The target is a YopX family protein from Bacillus: MHATYRVWNGEKMYYWNDNGLSLTIKNDGSWLLWEDRNKIHIVASSDDGKSVLMWGSGVTDAAGRLFYDGSLFKAPVDINNHRHGNWAIHEVVYKNGTWVAQYVVSETGVVLPRGYVARELISYFDQESGDIVFEDGCLTADKTSAEIVGNIYEDYNRLVDGCREV

The starting design is a 68-residue minibinder: GTKIEKFNLTEKQWYDLSDIILDEIIIENGGDPDDEEDIEKAEELIEDMFEKNKDDEGRATYDLEVPQ

Folding the sequences together gives this model.
């Protein structure tokens, strides 16, 4: 049983299961990320003006990669009707009490305002398979076409620019 | 507020956008997004709108109401 998270400190992404990490969360909502490598030191904090704490959604792709807040993933444009076979990049966000996938850009470069189109993250998973397993408290997307391709801090510009050139 | 954004789209981009907002198009036309016949009606409407609005370069303009 683990709280899953990652932290972007402005230059590096830290994951909860990296060796030597420790996360302190205070009652006022502030937080500190410690790394014990050679010596204990702070590598990110809520108060440093640049770092972002991102919780895991509890959902994984077919390769076992966890969807976090700010994950970018590739999936068909129309998850219920594949009439054109096109794909789009979506952003994972926790919004209004649930995890959603917000449309970002299609493979042909159609960009909409952030959050204009959003669907529940779970809708991108094959719920007919009966292979959805909750043994570790996570949904496993073993038959989903959703493919994690990056995150908004490391990959956004590269992924969006790549679509606009098509 | 809201404003109207104009998207000048190639044929492929037009169908990407229409696929993205298909449910909204169906509902705006009084249909049920889960009803196969209403889906087919919307797909026909989308094709007709593209062909009717298509310019000499094969692009069509779509007006979208967006938050500001």
């Amino acid at each position: 049983m683990h709280a899953t998270y990652r932290v972007w400190n402005g230059e590096k992404m830290y994951y909860w299961n990296d060796n030597g990490l420790s996360l302190t969360i205070k009652n006022d909502g502030s937080w500190l990320l410690w790394e014990d490598r050679n010596k204990i030191h702070i590598v990110a904090s809520s108060d440093d003006g640049k770092s972002v704490l991102m919780w895991g959604s509890g959902v994984t792709d077919a390769a076992g990669r966890l969807f976090y807040d700010g994950s970018l993933f590739k999936a068909p444009v129309d998850i219920n009707n594949h009439r054109h076979g096109n794909w789009a990049i979506h952003e994972v966000v926790y919004k209004n009490g649930t995890w959603v996938a917000q449309y970002v850009v299609s493979e042909t470069g159609v960009v909409l305002p952030r959050g204009y189109v959003a669907r529940e993250l779970i809708s991108y998973f094959d719920q007919e398979s009966g292979d959805i397993v909750f043994e570790d408290g996570c949904l496993t997307a073993d038959k989903t076409s959703a493919e994690i391709v990056g995150n908004i801090y490391e990959d956004y510009n590269r992924l969006v620019d790549g679509c606009r050139e098509v | 507020g809201t404003k109207i954004e104009k998207f000048n789209l190639t044929e492929k981009q037009w169908y990407d956008l229409s696929d993205i907002i298909l449910d909204e198009i169906i509902i705006e036309n009084g249909g049920d997004p889960d009803d196969e016949e209403d889906i087919e009606k919307a797909e026909e409407l989308i094709e007709d709108m593209f062909e009717k609005n298509k310019d000499d370069e094969g692009r069509a303009t779509y007006d979208l109401e967006v938050p500001q």

The target's site consists mostly of loops. It offers nonpolar surface at Val77, Val110, Leu112 and Pro113, aromatic rings at Tyr103 and Tyr116, and polar groups at Arg83, His84, Asn86, Ser106, Glu107 and Thr108. The binder meets it mainly with its first helix, flanked by a second helix and two strands. All structures and binding effects here are computed, not measured.

## Design 1

True or false: Q13M, Y15F and S18D together boost the starting design's affinity?

Result: False; predicted affinity falls sharply. In the binder's first helix, Gln13 hydrogen-bonds to the target's Thr108 backbone and rests against Val110, while Tyr15 leans on target His84 and Ser18 grazes target Arg83. The variant cannot be placed reliably. Methionine cannot keep glutamine's hydrogen bond, but any of the substitutions could be responsible.

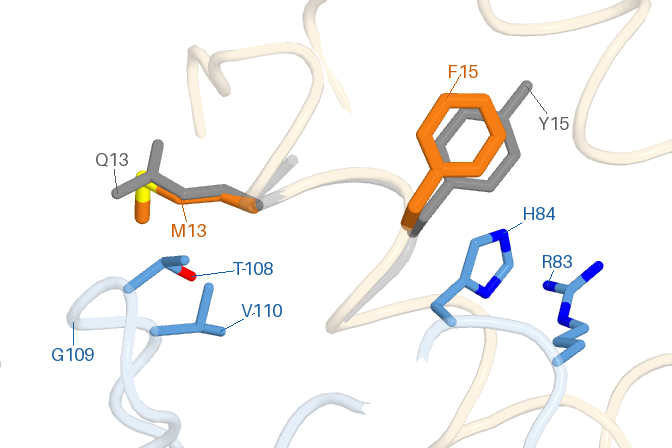
Q13M and Y15F laid onto the earlier pose, with old side chains gray, new ones orange, and target residues including His84, Thr108 and Val110 blue. Only one of the repeated predictions is pictured each time, with dashes for its possible hydrogen bonds; the text follows the consensus of the predictions, so the two can differ.

## Design 2

Does L9W weaken or strengthen the binder's grip?

Result: It weakens the predicted grip. Leu9, on the binder's first strand, only brushes target Val110. With tryptophan, no dependable binding arrangement emerges, perhaps because the bulky ring lacks room.

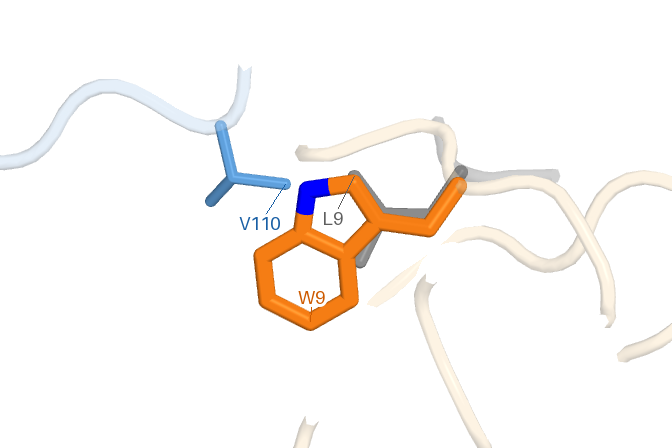
L9W laid onto the earlier pose, beside target Val110.

## Design 3

Does binding get worse or better with E43Y?

Result: Better, by prediction, and this becomes the current lead. Glu43, in the binder's second helix, forms a salt bridge with target Arg83, whereas Tyr43 finds no lasting partner. Elsewhere, binder Leu9 settles against target Val110 and binder Asp16 gains a hydrogen bond to the target's Thr108 backbone, while packing against target Leu112 and Val117 is lost. The benefit may therefore come from a shift in how the binder sits.

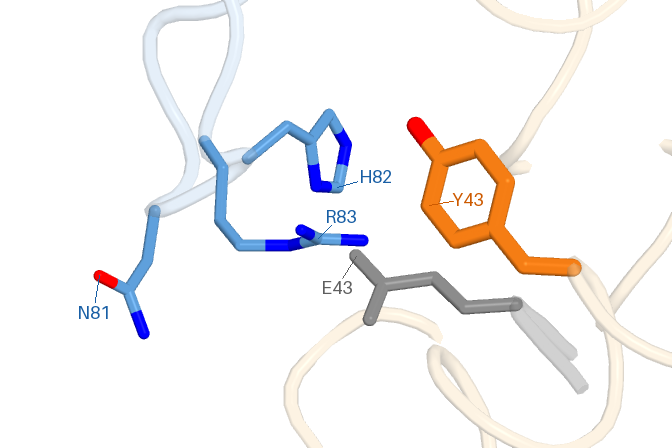
E43Y near target Asn81, His82 and Arg83.

## Design 4

How does L64F alter the interaction with the target?

Result: The modelled interaction is diminished. Leu64, on the binder's second strand, lies against target Tyr116. Phenylalanine keeps that contact and also reaches target Pro113, so the contacts do not explain the loss.

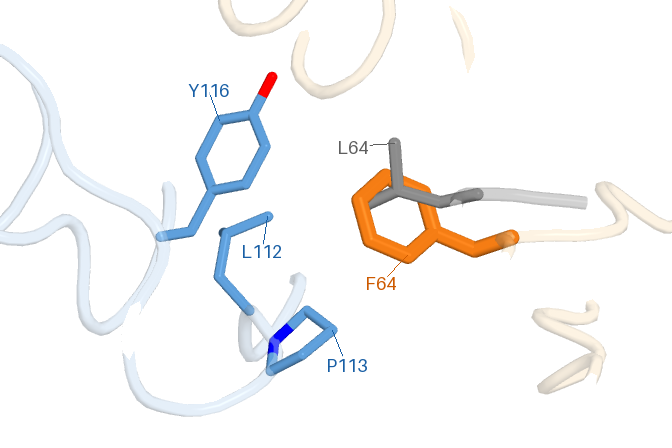
L64F with target Leu112, Pro113 and Tyr116.

## Design 5

Would D19I, I21A and E65P make the binder hold on any differently from the current lead?

Result: Yes, it is predicted to bind more strongly, and all three carry forward. In the first helix, Asp19's hydrogen bond to target Asn86 gives way to nonpolar contact between Ile19 and target Val77. Ala21 only skims target Tyr116, where Ile21 sits snugly, and binder Glu24 loses its hydrogen bond to that tyrosine. Position 65, on the second strand, stays at the fringe. The new hydrophobic contact or the extra room by Tyr116 might help, but neither is tested alone.

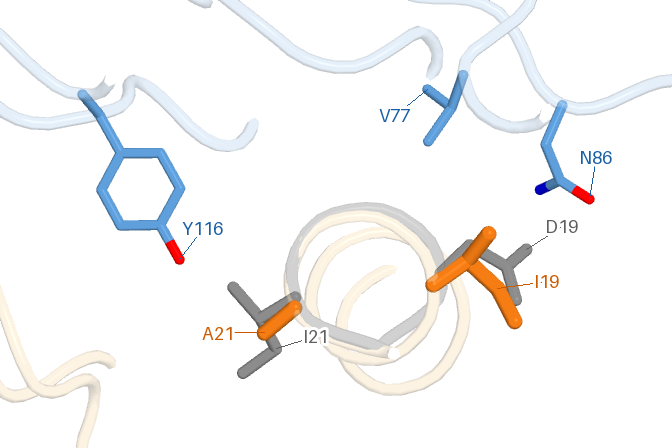
D19I and I21A with target Val77, Asn86 and Tyr116.

## Design 6

True or false: D16S, L17N and E40W raise affinity?

Result: False; expected affinity drops steeply. In the current lead, Asp16 hydrogen-bonds to target Asn86, Ser106 and Thr108, Leu17 touches target Val110, and Glu40, in the second helix, pairs with target Arg83. The variant has no trustworthy placement. It shortens a hydrogen-bonding side chain, makes a nonpolar one polar and removes a charge, and each could contribute.

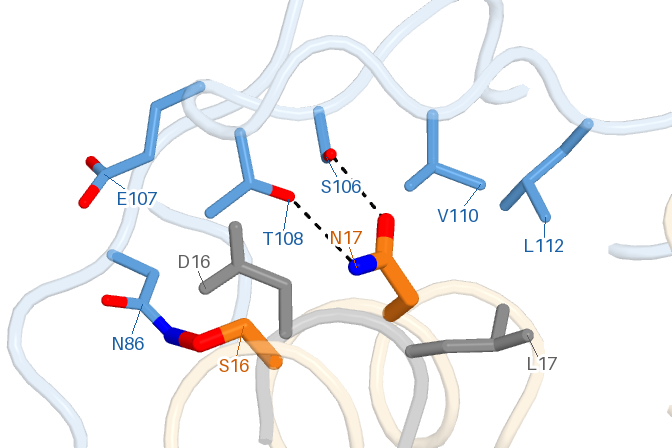
D16S and L17N with target Asn86, Ser106, Thr108 and Val110.

## Design 7

Does D16L alone loosen or tighten the binder's hold?

Result: It loosens the modelled hold. Leucine fits against target Val77, Asn86, Ser106, Glu107 and Thr108, and removes a negative charge close to Glu107. However, its side chain cannot make aspartate's hydrogen bonds, which appear to be worth more than the added packing and relieved repulsion.

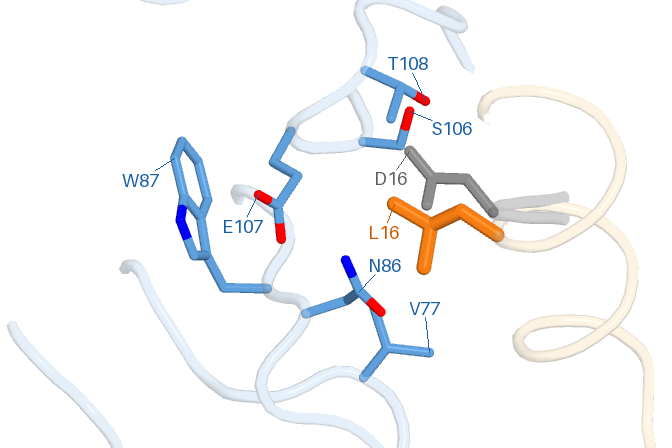
D16L among target Val77, Asn86, Ser106, Glu107 and Thr108.

## Design 8

Is binding worse or better with F7M?

Result: Worse, according to the prediction. Phe7, on the binder's first strand, contacts target Val110, and so does methionine. The contacts offer no explanation, though a rigid ring may support this edge better than a flexible chain.

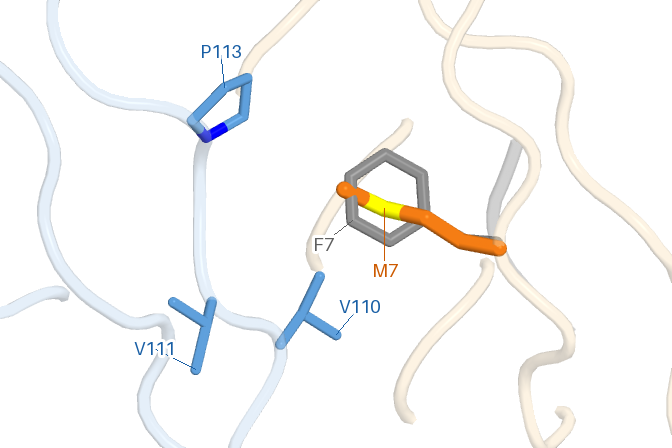
F7M beside target Val110, Val111 and Pro113.

## Design 9

What does I20L do to the interaction?

Result: The computed interaction is greatly diminished. Ile20, in the binder's first helix, nestles among target Val77, Tyr103 and Tyr116. Leucine has the same size and similar hydrophobicity, yet yields no convincing complex. This suggests that the patch is sensitive to where a side chain branches.

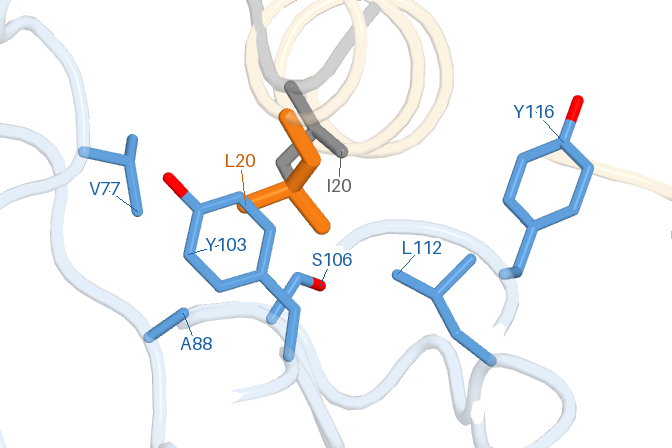
I20L with target Val77, Tyr103, Leu112 and Tyr116.

## Design 10

Would E28R leave the binder binding any differently?

Result: No, predicted binding is essentially unchanged, and the current lead stays. Neither glutamate nor arginine at this first-helix position keeps in touch with the target, which probably explains why the charge reversal is tolerated.

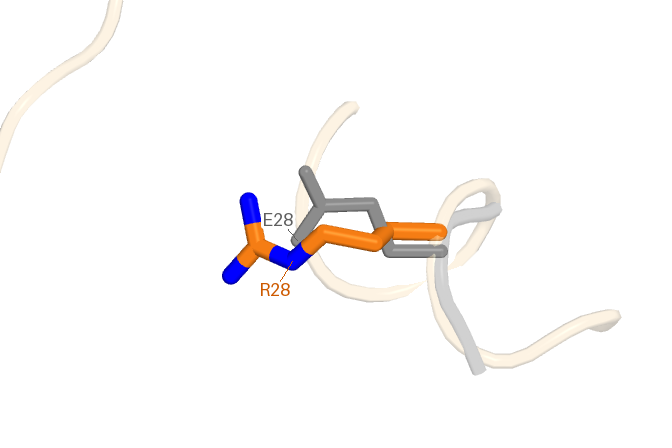
E28R, with no target residue near enough to draw.

## Design 11

True or false: Q13H, D16K and E40L improve affinity?

Result: False; predicted affinity is much lower. Binder Gln13 and Asp16 both hydrogen-bond to target Thr108, and binder Glu40 forms a salt bridge with target Arg83. The variant finds no clear seat on the target. Lysine might seem a good partner for target Glu107, but it is long and cannot accept hydrogen bonds as aspartate does. Its share of the loss is not isolated.

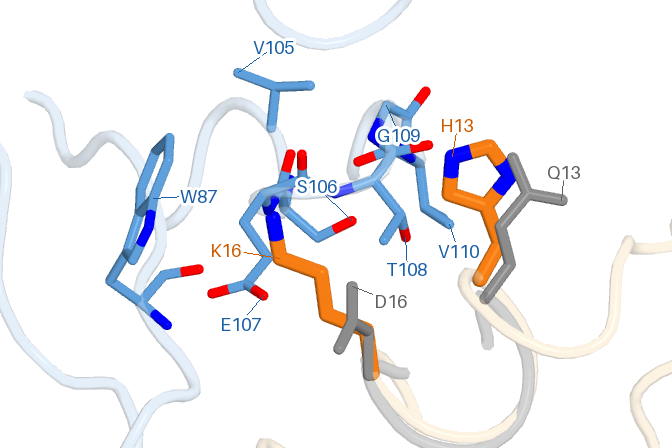
D16K and Q13H laid onto the earlier pose, near target Ser106, Glu107, Thr108 and Val110.

## Design 12

Do E5M, I19D and I26V weaken or strengthen the grip?

Result: They weaken the predicted grip considerably. On the binder's first strand, Met5 presses on target Pro113, which Glu5 hardly reaches. Asp19 exchanges contact with target Val77 for hydrogen bonds to His84 and Asn86, and first-helix position 26 stays off the interface. Binder Lys12 gains a salt bridge to target Glu107, while binder Asp16 loses its bond to the target's Thr108 backbone. That loss, or altered packing within the binder, may outweigh the gains.

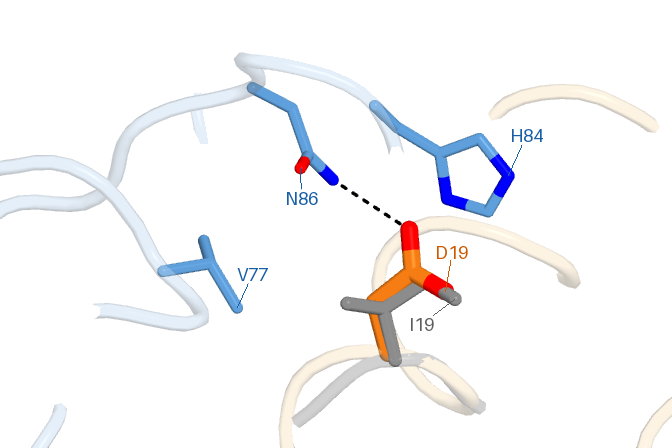
I19D with target Val77, His84 and Asn86.

## Design 13

Does binding get worse or better with K12A, I19D and P65E?

Result: Most likely neither, by prediction, so the current lead is kept. Binder positions 12 and 65 remain marginal to target Thr108 and Tyr116, respectively. Asp19 leaves target Val77 and hydrogen-bonds to Asn86, and binder Glu24 regains its bond to target Tyr116. Aspartate is thus acceptable at 19 in this setting, which argues against blaming it alone for design 12.

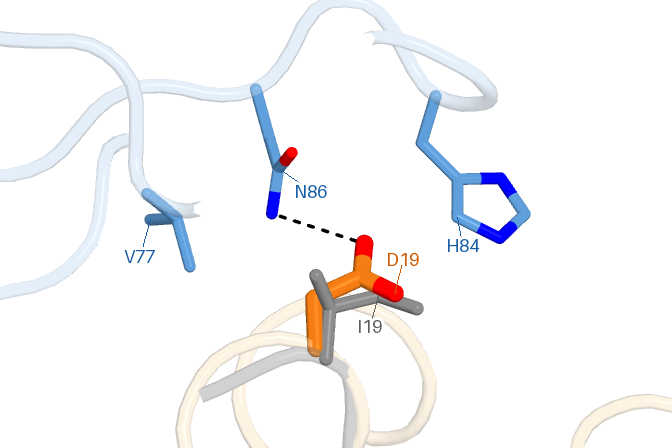
I19D beside target Val77, His84 and Asn86.

## Design 14

How does Y43E alter the interaction?

Result: The modelled interaction is enhanced, and this becomes the current lead. Binder Tyr43, which by now rests on target Arg83, gives way to a glutamate that forms a salt bridge with it and a hydrogen bond with target His84. Binder Ile39 moves from target His82 to Arg83, while binder Glu40 loses its salt bridge and binder Asp16 its bond to target Ser106. Since this reverses design 3, the preferred residue at 43 apparently depends on the substitutions made in between.

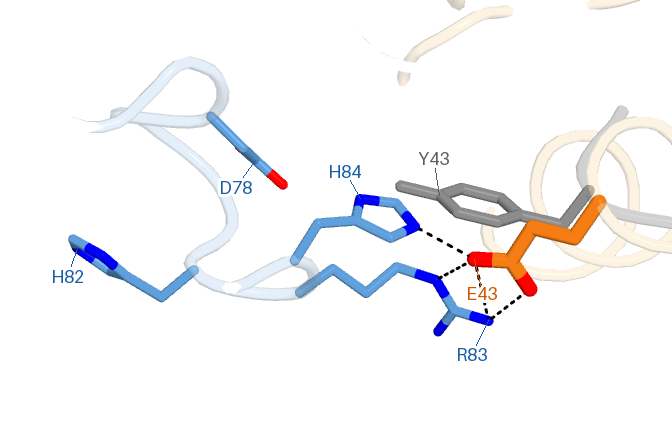
Y43E with target His82, Arg83 and His84.

## Design 15

Would Y15H change how the current lead binds?

Result: Yes, it is expected to bind far more weakly. Binder Tyr15 now lies against target Asn86, whereas the smaller histidine merely grazes target His84. Binder Ile19 also loses contact with Asn86, so the tyrosine may help seat this stretch of helix.

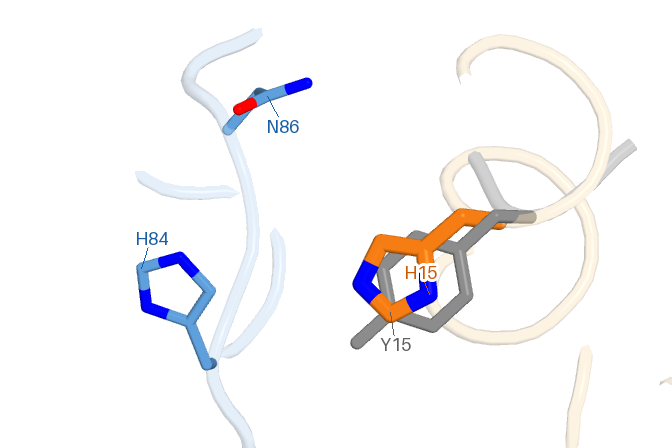
Y15H near target His84 and Asn86.

## Design 16

True or false: Y15R boosts affinity?

Result: False; computed affinity falls a long way. Arg15 finds no steady partner, and binder Ile19 again parts from target Asn86. Binder Leu17 and Ile20 gain contact with target Leu112, but binder Phe7 and Ile39 lose target Val110 and Arg83, respectively. A long, charged chain seems no substitute for tyrosine's broad ring.

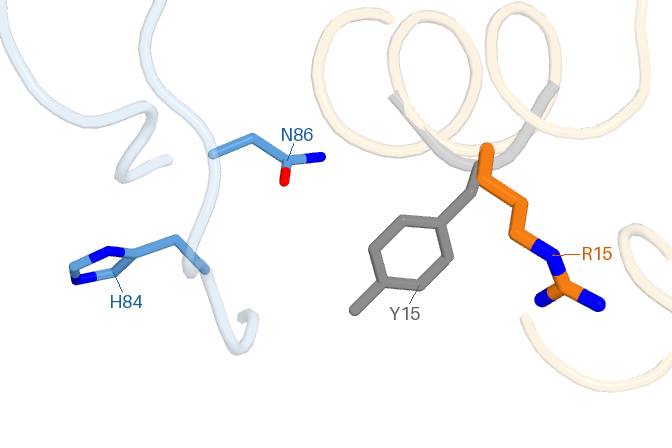
Y15R near target His84 and Asn86.

## Design 17

Do K12A, L17F and A21I loosen or tighten the hold?

Result: They loosen the predicted hold markedly. Position 12 stays peripheral, while the larger Phe17 and Ile21 turn glancing contacts into close ones with target Leu112 and Tyr116, respectively. Binder Asp16 gains hydrogen bonds, but target Arg83 loses its packing with binder Ile39 and its salt bridge with binder Glu43. Extra bulk on the first helix may lever the second away.

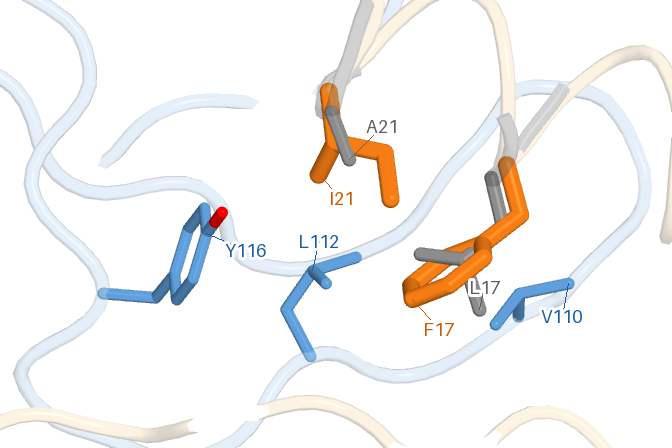
L17F and A21I with target Val110, Leu112 and Tyr116.

## Design 18

Is binding worse or better with Q13S, D16N and I39L?

Result: Much worse, by prediction. Binder Gln13 and Asp16 hydrogen-bond to target Thr108, and binder Ile39 leans on target Arg83. Serine shortens the reach, asparagine removes the charge and leucine moves the branch. Although each keeps its polar or nonpolar character, together they leave the binder's placement uncertain, and their effects cannot be separated.

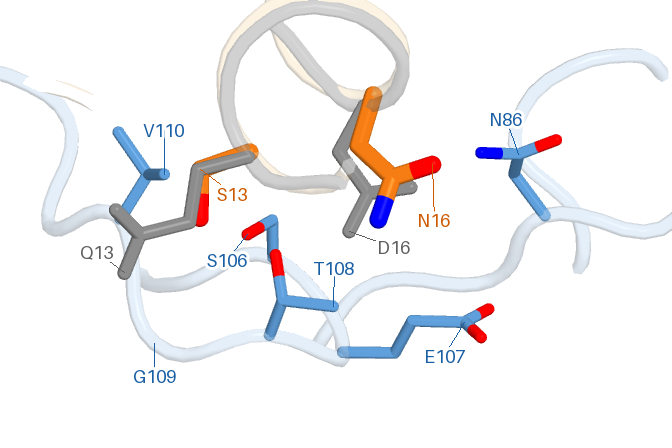
D16N and Q13S laid onto the earlier pose, near target Asn86, Ser106, Thr108 and Val110.

## What the target wants

Design 14 is the best overall, with predicted binding far better than the start. It carries D19I, I21A and E65P, with position 43 back to glutamate.

Its sequence is: GTKIEKFNLTEKQWYDLSIIALDEIIIENGGDPDDEEDIEKAEELIEDMFEKNKDDEGRATYDLPVPQ

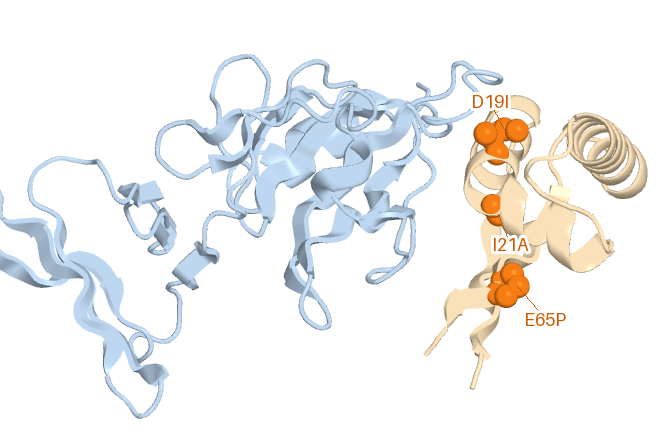
The whole final complex, with the target pale blue, the binder pale orange, and side chains that differ from the start as orange spheres.

The predictions favor a first helix that combines hydrogen bonding with closely fitted packing. Single substitutions support Asp16 for bonding to target Asn86 and Thr108, Tyr15 for a broad ring against Asn86, and Ile20 for a branched hydrophobic fit among target Val77, Tyr103 and Tyr116. Binder Gln13 also bonds to the target's Thr108 backbone, though it is never changed alone. Ile19, a small Ala21 and Pro65 are favored as a group, and aspartate can serve at 19 in some settings.

Around that helix, the predictions favor nonpolar strand residues: Phe7 and Leu9 against target Val110, and Leu64 and Val66 against target Pro113. In the final setting, target Arg83 is best met by hydrophobic Ile39 and acidic Glu43 from the binder's second helix.

They disfavor larger aromatics at binder positions 9 and 64, methionine at 7, histidine or arginine at 15, and leucine at 16 or 20. Added contact alone is a poor guide, since several designs gain contacts and are still predicted to bind more weakly.